Gentisate 1,2-dioxygenase from Pseudomonadota poses a mixed chemical problem. The site on this sequence, which may be a single domain of the enzyme, combines exposed strand backbone, nonpolar side chains and positively charged arginines. A nanobody must satisfy all of these in one pose.

Target sequence: MQLLPKGFASRVARTTDSTIYHVVEGSGQVTIGNETFHFTAKDIFVVPTWHGVSFQTTEDTVLFSFSDKPVQEALGLFREARY

Starting nanobody: QVQLQESGGGLVMTGGSLRLSCAVSGRISSNIAMAWFRQAPGKEREFVSGMNWDTGGTYSADSVKDRFTISRDKTKNTVYLQMNSLKPEDTAVYYCAAANYDDYFLLDRKSEYDYWGQGTQVTVSS

The structures and every reported effect on binding come from computation, not experiment. Numbering runs sequentially along each chain, without an antibody scheme. Mutations are always in the binder, and the residues they contact are the target's.

At the start, binder CDR3 pairs backbone to backbone with target Gly7, Ala9 and Arg11, with CDR1 and CDR2 adding contacts nearby. Each candidate is made from and compared with the reference, the best design so far.

## Candidate 1

Asn52→Asp alters a CDR2 residue that hydrogen-bonds to the Ser10 backbone. In CDR3, Asp102→Glu lengthens a salt-bridge partner of Arg11, and Tyr104→His replaces a ring lying against Phe8 and Ser10.

The predicted outcome, relative to the reference, is a large loss. No reliable pose emerges. Aspartate lacks asparagine's donor group and histidine offers less nonpolar surface than tyrosine, but the cause cannot be assigned.

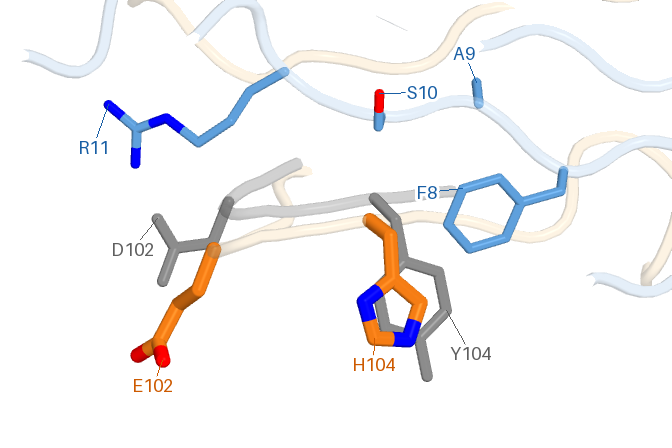
Tyr104→His and Asp102→Glu near target Phe8, Ser10 and Arg11, with old side chains gray, new ones orange and target residues blue. Here and below, any dashes link polar atoms that lie close in one sampled model; the text follows the consensus of the predictions, so the two can differ.

## Candidate 2

Asn52→Phe removes the amide that bonds to Ser10. Tyr59→Phe takes the hydroxyl from a CDR2 ring touching target Lys6, Gly7 and Thr58, and Leu106→Ser shrinks the CDR3 side chain covering Pro5 and Phe8.

This variant is predicted to bind far less strongly than the reference, and its placement is uncertain. Serine is probably a poor cover for nonpolar rings, though either phenylalanine could also contribute.

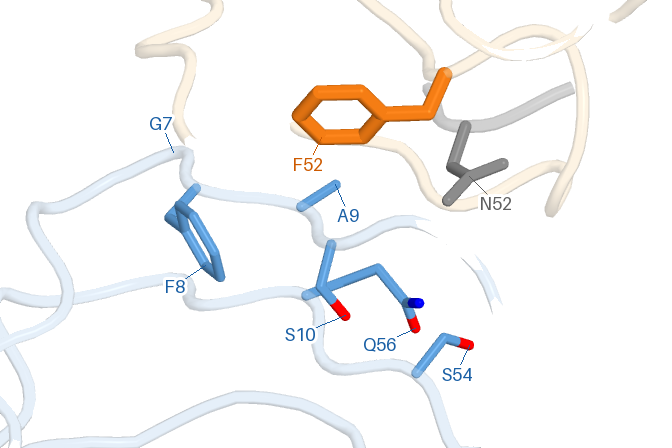
Asn52→Phe beside target Ala9, Ser10, Ser54 and Gln56.

## Candidate 3

Asp103→Trp, Leu106→Ala and Leu107→His all fall in CDR3. Asp103 pairs with the Arg11 backbone, Leu106 covers Pro5 and Phe8, and Leu107 pairs with Gly7 while resting against it and Ala9.

Scoring suggests much poorer binding, with no dependable model of the complex. Adding bulk and removing both leucines may disturb the side chains that hold the paired backbone in place.

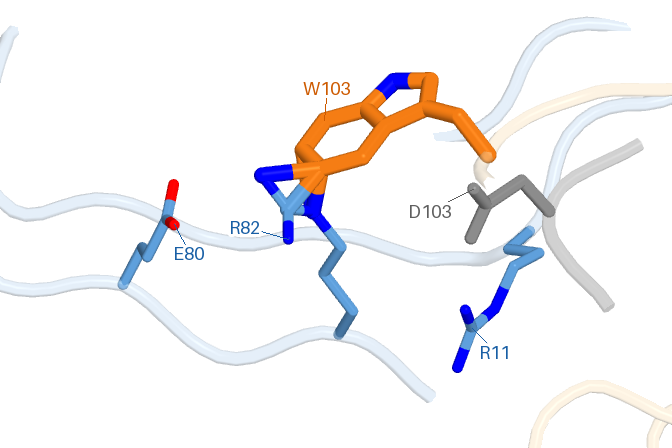
Asp103→Trp with target Arg11, Glu80 and Arg82.

## Candidate 4

Ser29→Pro in CDR1 and Asp108→Gln in CDR3 change residues with no persistent target contact. Phe105→Ile changes one whose backbone pairs with Ala9.

Against the reference, the computed result is a gain, and all three mutations carry forward. Ile105 keeps the pairing and Gln108 adds a hydrogen bond to the Lys6 backbone, while Pro29 makes no lasting contact. Binder Tyr101 loses its packing against Ser10, as does Leu107 against Gly7. The added bond and isoleucine's preference for strand geometry are plausible explanations, neither tested alone.

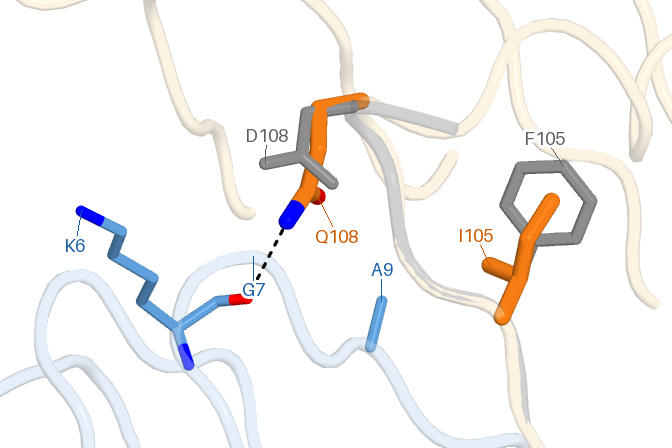
Phe105→Ile and Asp108→Gln along target Lys6, Gly7 and Ala9.

## Candidate 5

Asn52→Leu and Thr55→Ser both alter CDR2. Asn52 bonds to the Ser10 backbone, while Thr55 rests against target Thr31 and hydrogen-bonds to Gln56.

The variant is expected to bind less strongly than the reference. Leu52 meets Ala9 but has no polar group for Ser10, and Ser55 only grazes Gln56. The new nonpolar contact apparently fails to repay the lost bonds and packing.

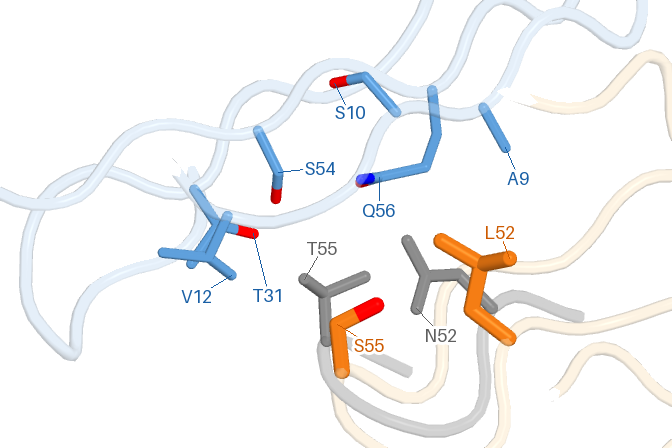
Asn52→Leu and Thr55→Ser near target Ala9, Ser10, Thr31 and Gln56.

## Candidate 6

Asn52→Gln lengthens the partner of Ser10, Gly57→Leu adds a side chain where CDR2 skims target Gln29 and Gln56, and Leu106→Asn makes the residue over Pro5 and Phe8 polar.

The modelling points to much poorer binding. Gln52 keeps the Ser10 bond, adds one to Ser54 and touches Ala9, while Leu57 lies against Gln29 and Gln56. However, Asn106 retains only Phe8, and binder Tyr104 leaves Phe8 for Gln2 and Leu4. Binder Thr55 also loses its Gln56 bond, and Tyr59 its Lys6 contact. The additions seem not to offset the disrupted packing around Phe8.

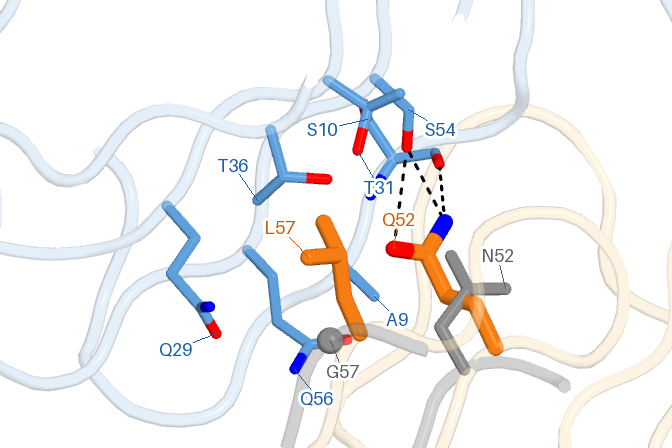
Asn52→Gln and Gly57→Leu among target Ala9, Ser10, Gln29, Ser54 and Gln56.

## Candidate 7

Asn31→Ala trims a CDR1 residue lying against Arg11, and Tyr104→Asn removes the ring touching Phe8.

With the reference as the comparison, the prediction is a large loss. The binder has no trustworthy placement. Both mutations remove contact surface, and, as with histidine earlier, a smaller polar residue at 104 may cover Phe8 poorly.

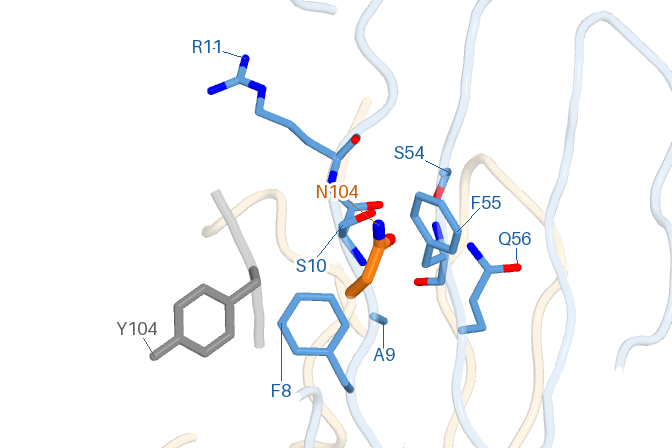
Tyr104→Asn, laid onto the earlier design's pose, near target Phe8, Ala9 and Ser10.

## Candidate 8

Met34→Leu changes a CDR1 residue without stable target contact. Tyr101→Phe removes the hydroxyl from a CDR3 ring resting on Arg11.

This variant is modelled to bind more strongly than the reference, and both mutations are kept. Phe101 touches Ser10 as well as Arg11, perhaps because the ring fits more closely without its hydroxyl. Leu34 stays out of the interface, though it could help indirectly through the binder's own packing.

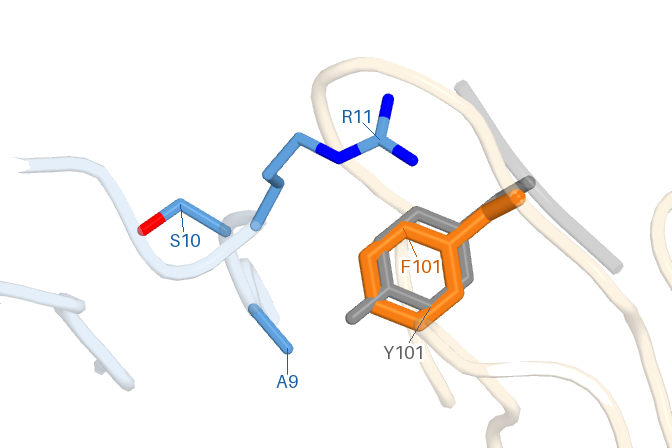
Tyr101→Phe against target Ala9, Ser10 and Arg11.

## Candidate 9

Asn52→Gln and Leu106→Asn return, now with Gln108→Asn. The reference residues bond to the Ser10 backbone, cover Pro5 and Phe8, and bond to the Lys6 backbone, respectively.

Scoring indicates far weaker binding. Gln52 preserves its bond, but Asn106 only brushes Pro5, Gly7 and Phe8, and the shorter Asn108 no longer bonds to Lys6. Elsewhere, binder Asn31 loses a bond to Tyr83, Thr55 leaves target Thr31, and Phe101 leaves Ser10. Loosening this end of CDR3 may unsettle the wider interface.

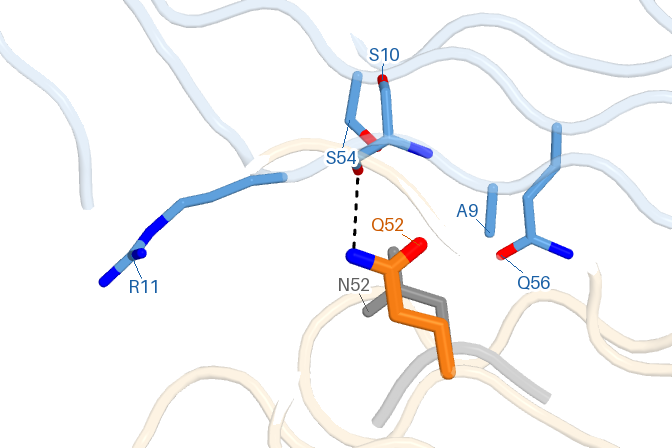
Asn52→Gln near target Ala9, Ser10, Ser54 and Gln56.

## Candidate 10

Thr55→Ser removes a methyl group from the residue engaging target Thr31 and Gln56. Leu106→Asp places a charge over Pro5 and Phe8.

The computed outcome against the reference is a large loss. Ser55 makes only glancing contacts, and Asp106 keeps Phe8 but not Pro5. Binder Tyr104 again moves from Phe8 to Gln2 and Leu4, while Asn31 and Asp102 lose hydrogen bonds to Tyr83 and Arg11. A carboxylate is probably costly to strip of water against this nonpolar patch.

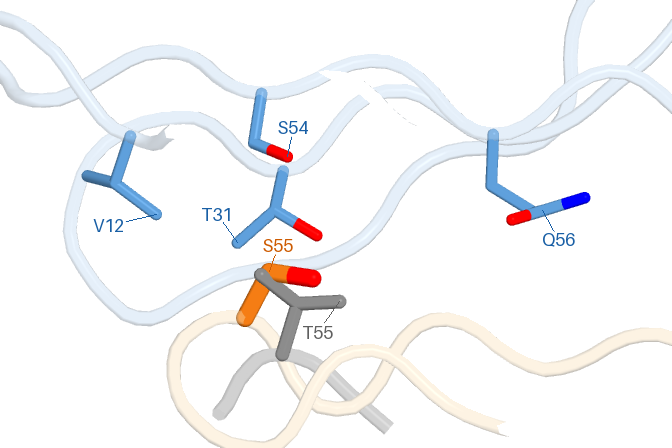
Thr55→Ser with target Val12, Thr31, Ser54 and Gln56.

## Candidate 11

Phe101→Tyr restores the hydroxyl on the ring touching Ser10 and Arg11. Asp103→Gly removes a side chain that, in the reference, forms a salt bridge with Arg82.

Binding is predicted to be weaker than for the reference. Tyr101 touches only Arg11. Gly103 still pairs with the Arg11 backbone, but the salt bridge is gone, as is binder Asp102's backbone hydrogen bond to Arg11. Lost charge pairing, added flexibility and the ring's fit could each contribute.

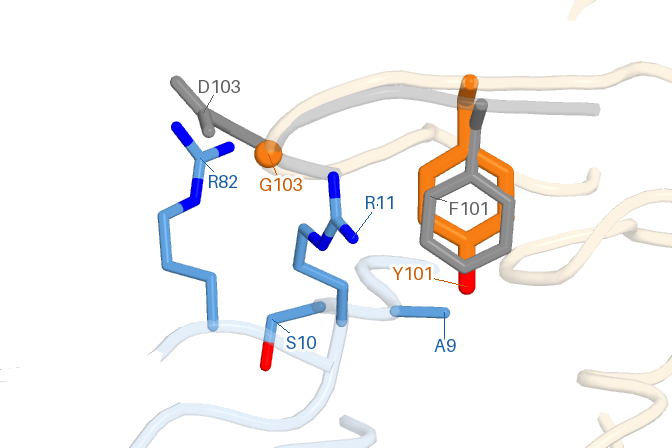
Asp103→Gly and Phe101→Tyr near target Ser10, Arg11 and Arg82.

## Candidate 12

Phe101→Tyr is combined with Leu106→Asn and Gln108→Asp. The old residues contact Ser10 and Arg11, Pro5 and Phe8, and the Lys6 backbone, in that order.

The calculation suggests much poorer binding and yields no credible pose. Tyr101 and Asp108 were both compatible with a defined pose in the starting design, so suspicion falls mainly on Asn106, although the combination may matter.

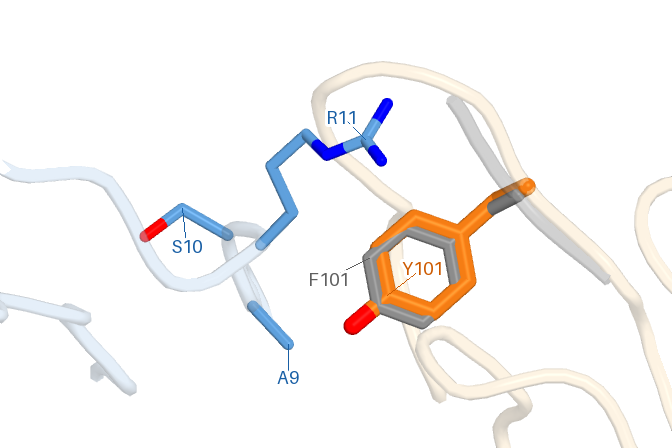
Phe101→Tyr beside target Ala9, Ser10 and Arg11.

## Candidate 13

Asn31→Met replaces a residue that touches Arg11 and bonds to the Tyr83 backbone. Thr58→Ser trims a CDR2 residue skimming target Gln29 and Thr58, and Asp102→Trp removes the carboxylate bridging Arg11 and Arg82.

Relative to the reference, a large loss is predicted, and the pose is unresolved. Tryptophan cannot balance the arginines' charge, nor can methionine reproduce the amide's hydrogen bonding, so either may be responsible.

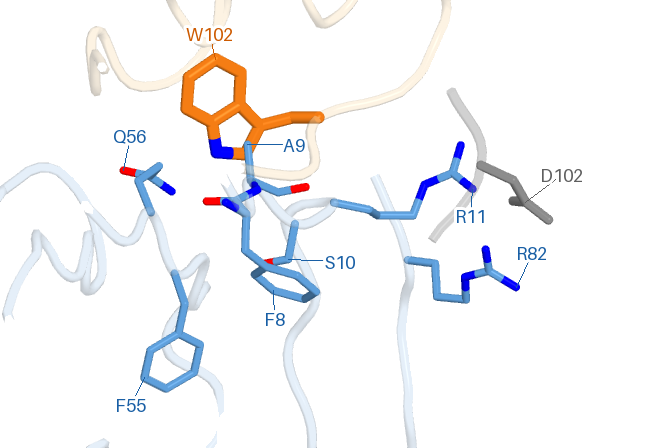
Asp102→Trp, laid onto the earlier design's pose, near target Ser10, Arg11 and Arg82.

## Candidate 14

Asn31→Val puts a branched nonpolar group in place of the amide by Arg11 and Tyr83. Thr58→His enlarges the binder residue that lightly touches target Gln29 and Thr58.

The variant is expected to bind far less strongly than the reference, again without a convincing pose. Alanine, methionine and valine at 31 all accompany large predicted losses, which hints that a small polar residue suits this spot, though none is tested alone.

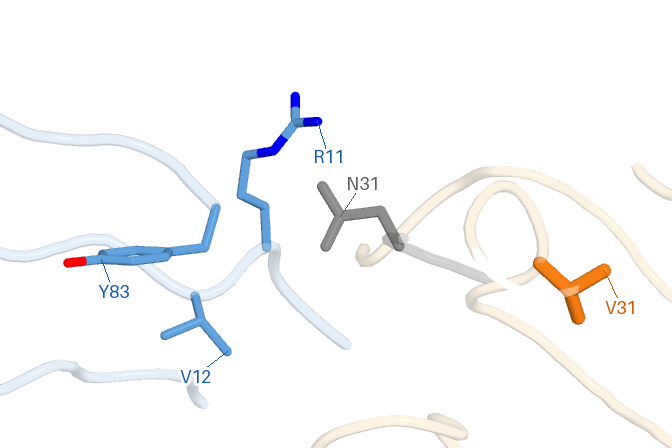
Asn31→Val, laid onto the earlier design's pose, with target Arg11, Val12 and Tyr83.

## Candidate 15

Ser30→Arg lengthens a CDR1 residue just within reach of Tyr83. Asn52→Tyr replaces the amide bonded to Ser10, and Asn100→Phe changes a CDR3 residue with no regular target contact.

Scoring suggests much better binding, and all three mutations enter the reference. Arg30 lies against Tyr83, while Tyr52 spans Ala9, Arg11 and Val12 and hydrogen-bonds to the Val12 backbone. Phe100 makes no sustained contact. Binder Asn31 gives up its Tyr83 bond, Phe101 its Ser10 contact, and Asp102 its backbone bond to Arg11.

Tyrosine probably suits position 52 by combining broad packing with a polar tip, which leucine and phenylalanine lack. Its share of the predicted gain is not isolated, however.

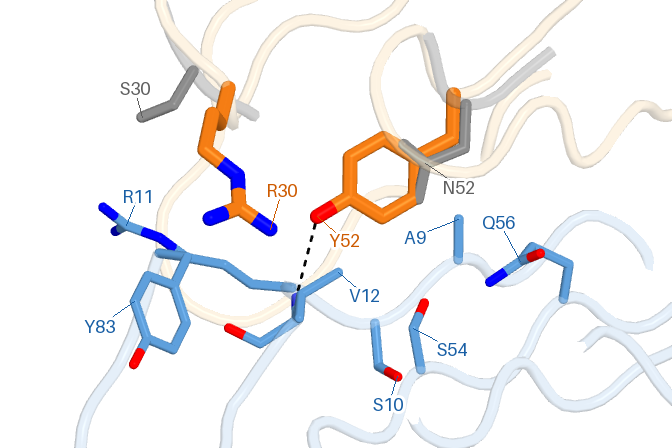
Asn52→Tyr and Ser30→Arg with target Ala9, Arg11, Val12 and Tyr83.

## Candidate 16

Tyr52→Asn withdraws the ring from Ala9, Arg11 and Val12. Ile105→Gly removes the side chain of the residue paired with Ala9, and Leu106→Tyr enlarges the cover over Pro5 and Phe8.

The modelled outcome against the reference is a large loss, with no settled pose. Since earlier references hold a pose with Asn52, the reversal alone seems an insufficient explanation. Glycine may loosen the strand, and tyrosine may fit poorly in leucine's space.

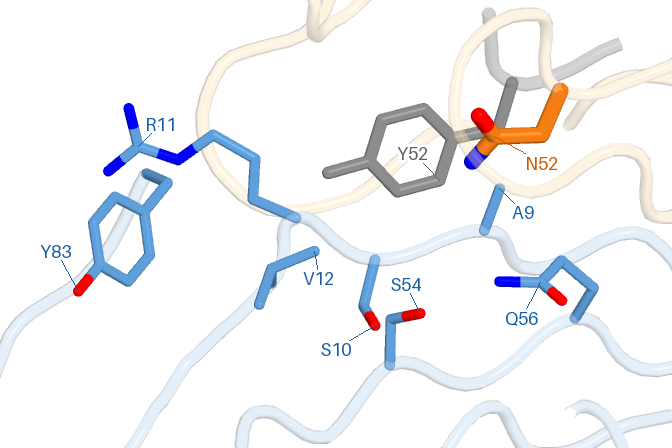
Tyr52→Asn near target Ala9, Ser10, Arg11 and Val12.

## Candidate 17

Asp102→Glu lengthens the side chain that forms salt bridges with Arg11 and Arg82. Ile105→Leu moves the branch point of the residue paired with Ala9.

This variant is predicted to bind less strongly than the reference. Leu105 keeps the pairing. Glu102 makes a backbone hydrogen bond to Arg11 in place of one to Arg82, but forms neither salt bridge. With the charge unchanged, side-chain length is the likely problem, although leucine may contribute.

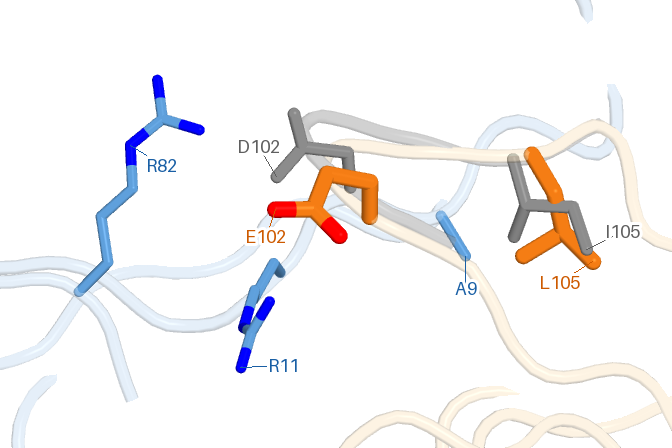
Asp102→Glu and Ile105→Leu with target Ala9, Arg11 and Arg82.

## What the predictions favor

Candidate 15 is the best design overall, with a confidently modelled interface and far better predicted binding than the start. It carries Ser29→Pro, Ser30→Arg, Met34→Leu, Asn52→Tyr, Asn100→Phe, Tyr101→Phe, Phe105→Ile and Asp108→Gln.

Final sequence: QVQLQESGGGLVMTGGSLRLSCAVSGRIPRNIALAWFRQAPGKEREFVSGMYWDTGGTYSADSVKDRFTISRDKTKNTVYLQMNSLKPEDTAVYYCAAAFFDDYILLQRKSEYDYWGQGTQVTVSS

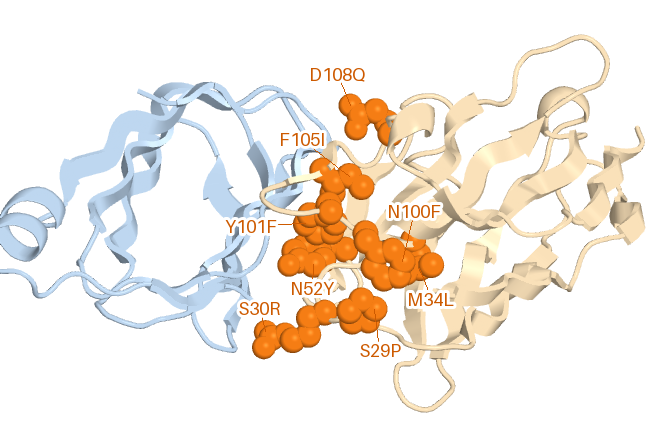
The final complex, with the target pale blue, the binder pale orange and side chains that differ from the start as orange spheres.

The predictions favor a CDR3 strand in which binder positions 103, 105 and 107 pair with target Arg11, Ala9 and Gly7. Around it, they favor Tyr104 and Leu106 over Phe8 and Pro5, Gln108 reaching the Lys6 backbone, Phe101 against Arg11, and short carboxylates at 102 and 103 facing Arg11 and Arg82.

Outside CDR3, the preferred arrangement has Tyr52 packing and hydrogen-bonding at Val12, Thr55 engaging Gln56, Tyr59 against Lys6 and Gly7, Asn31 beside Arg11, and Arg30 against Tyr83.

Because every candidate combines mutations, these preferences are inferences. The most consistent warning concerns binder Leu106, whose every replacement accompanies a large predicted loss. The predictions also argue against nonpolar residues at 31, serine at 55, smaller polar residues at 104, glycine in the paired strand, and lengthening or removing the aspartates that meet the target's arginines.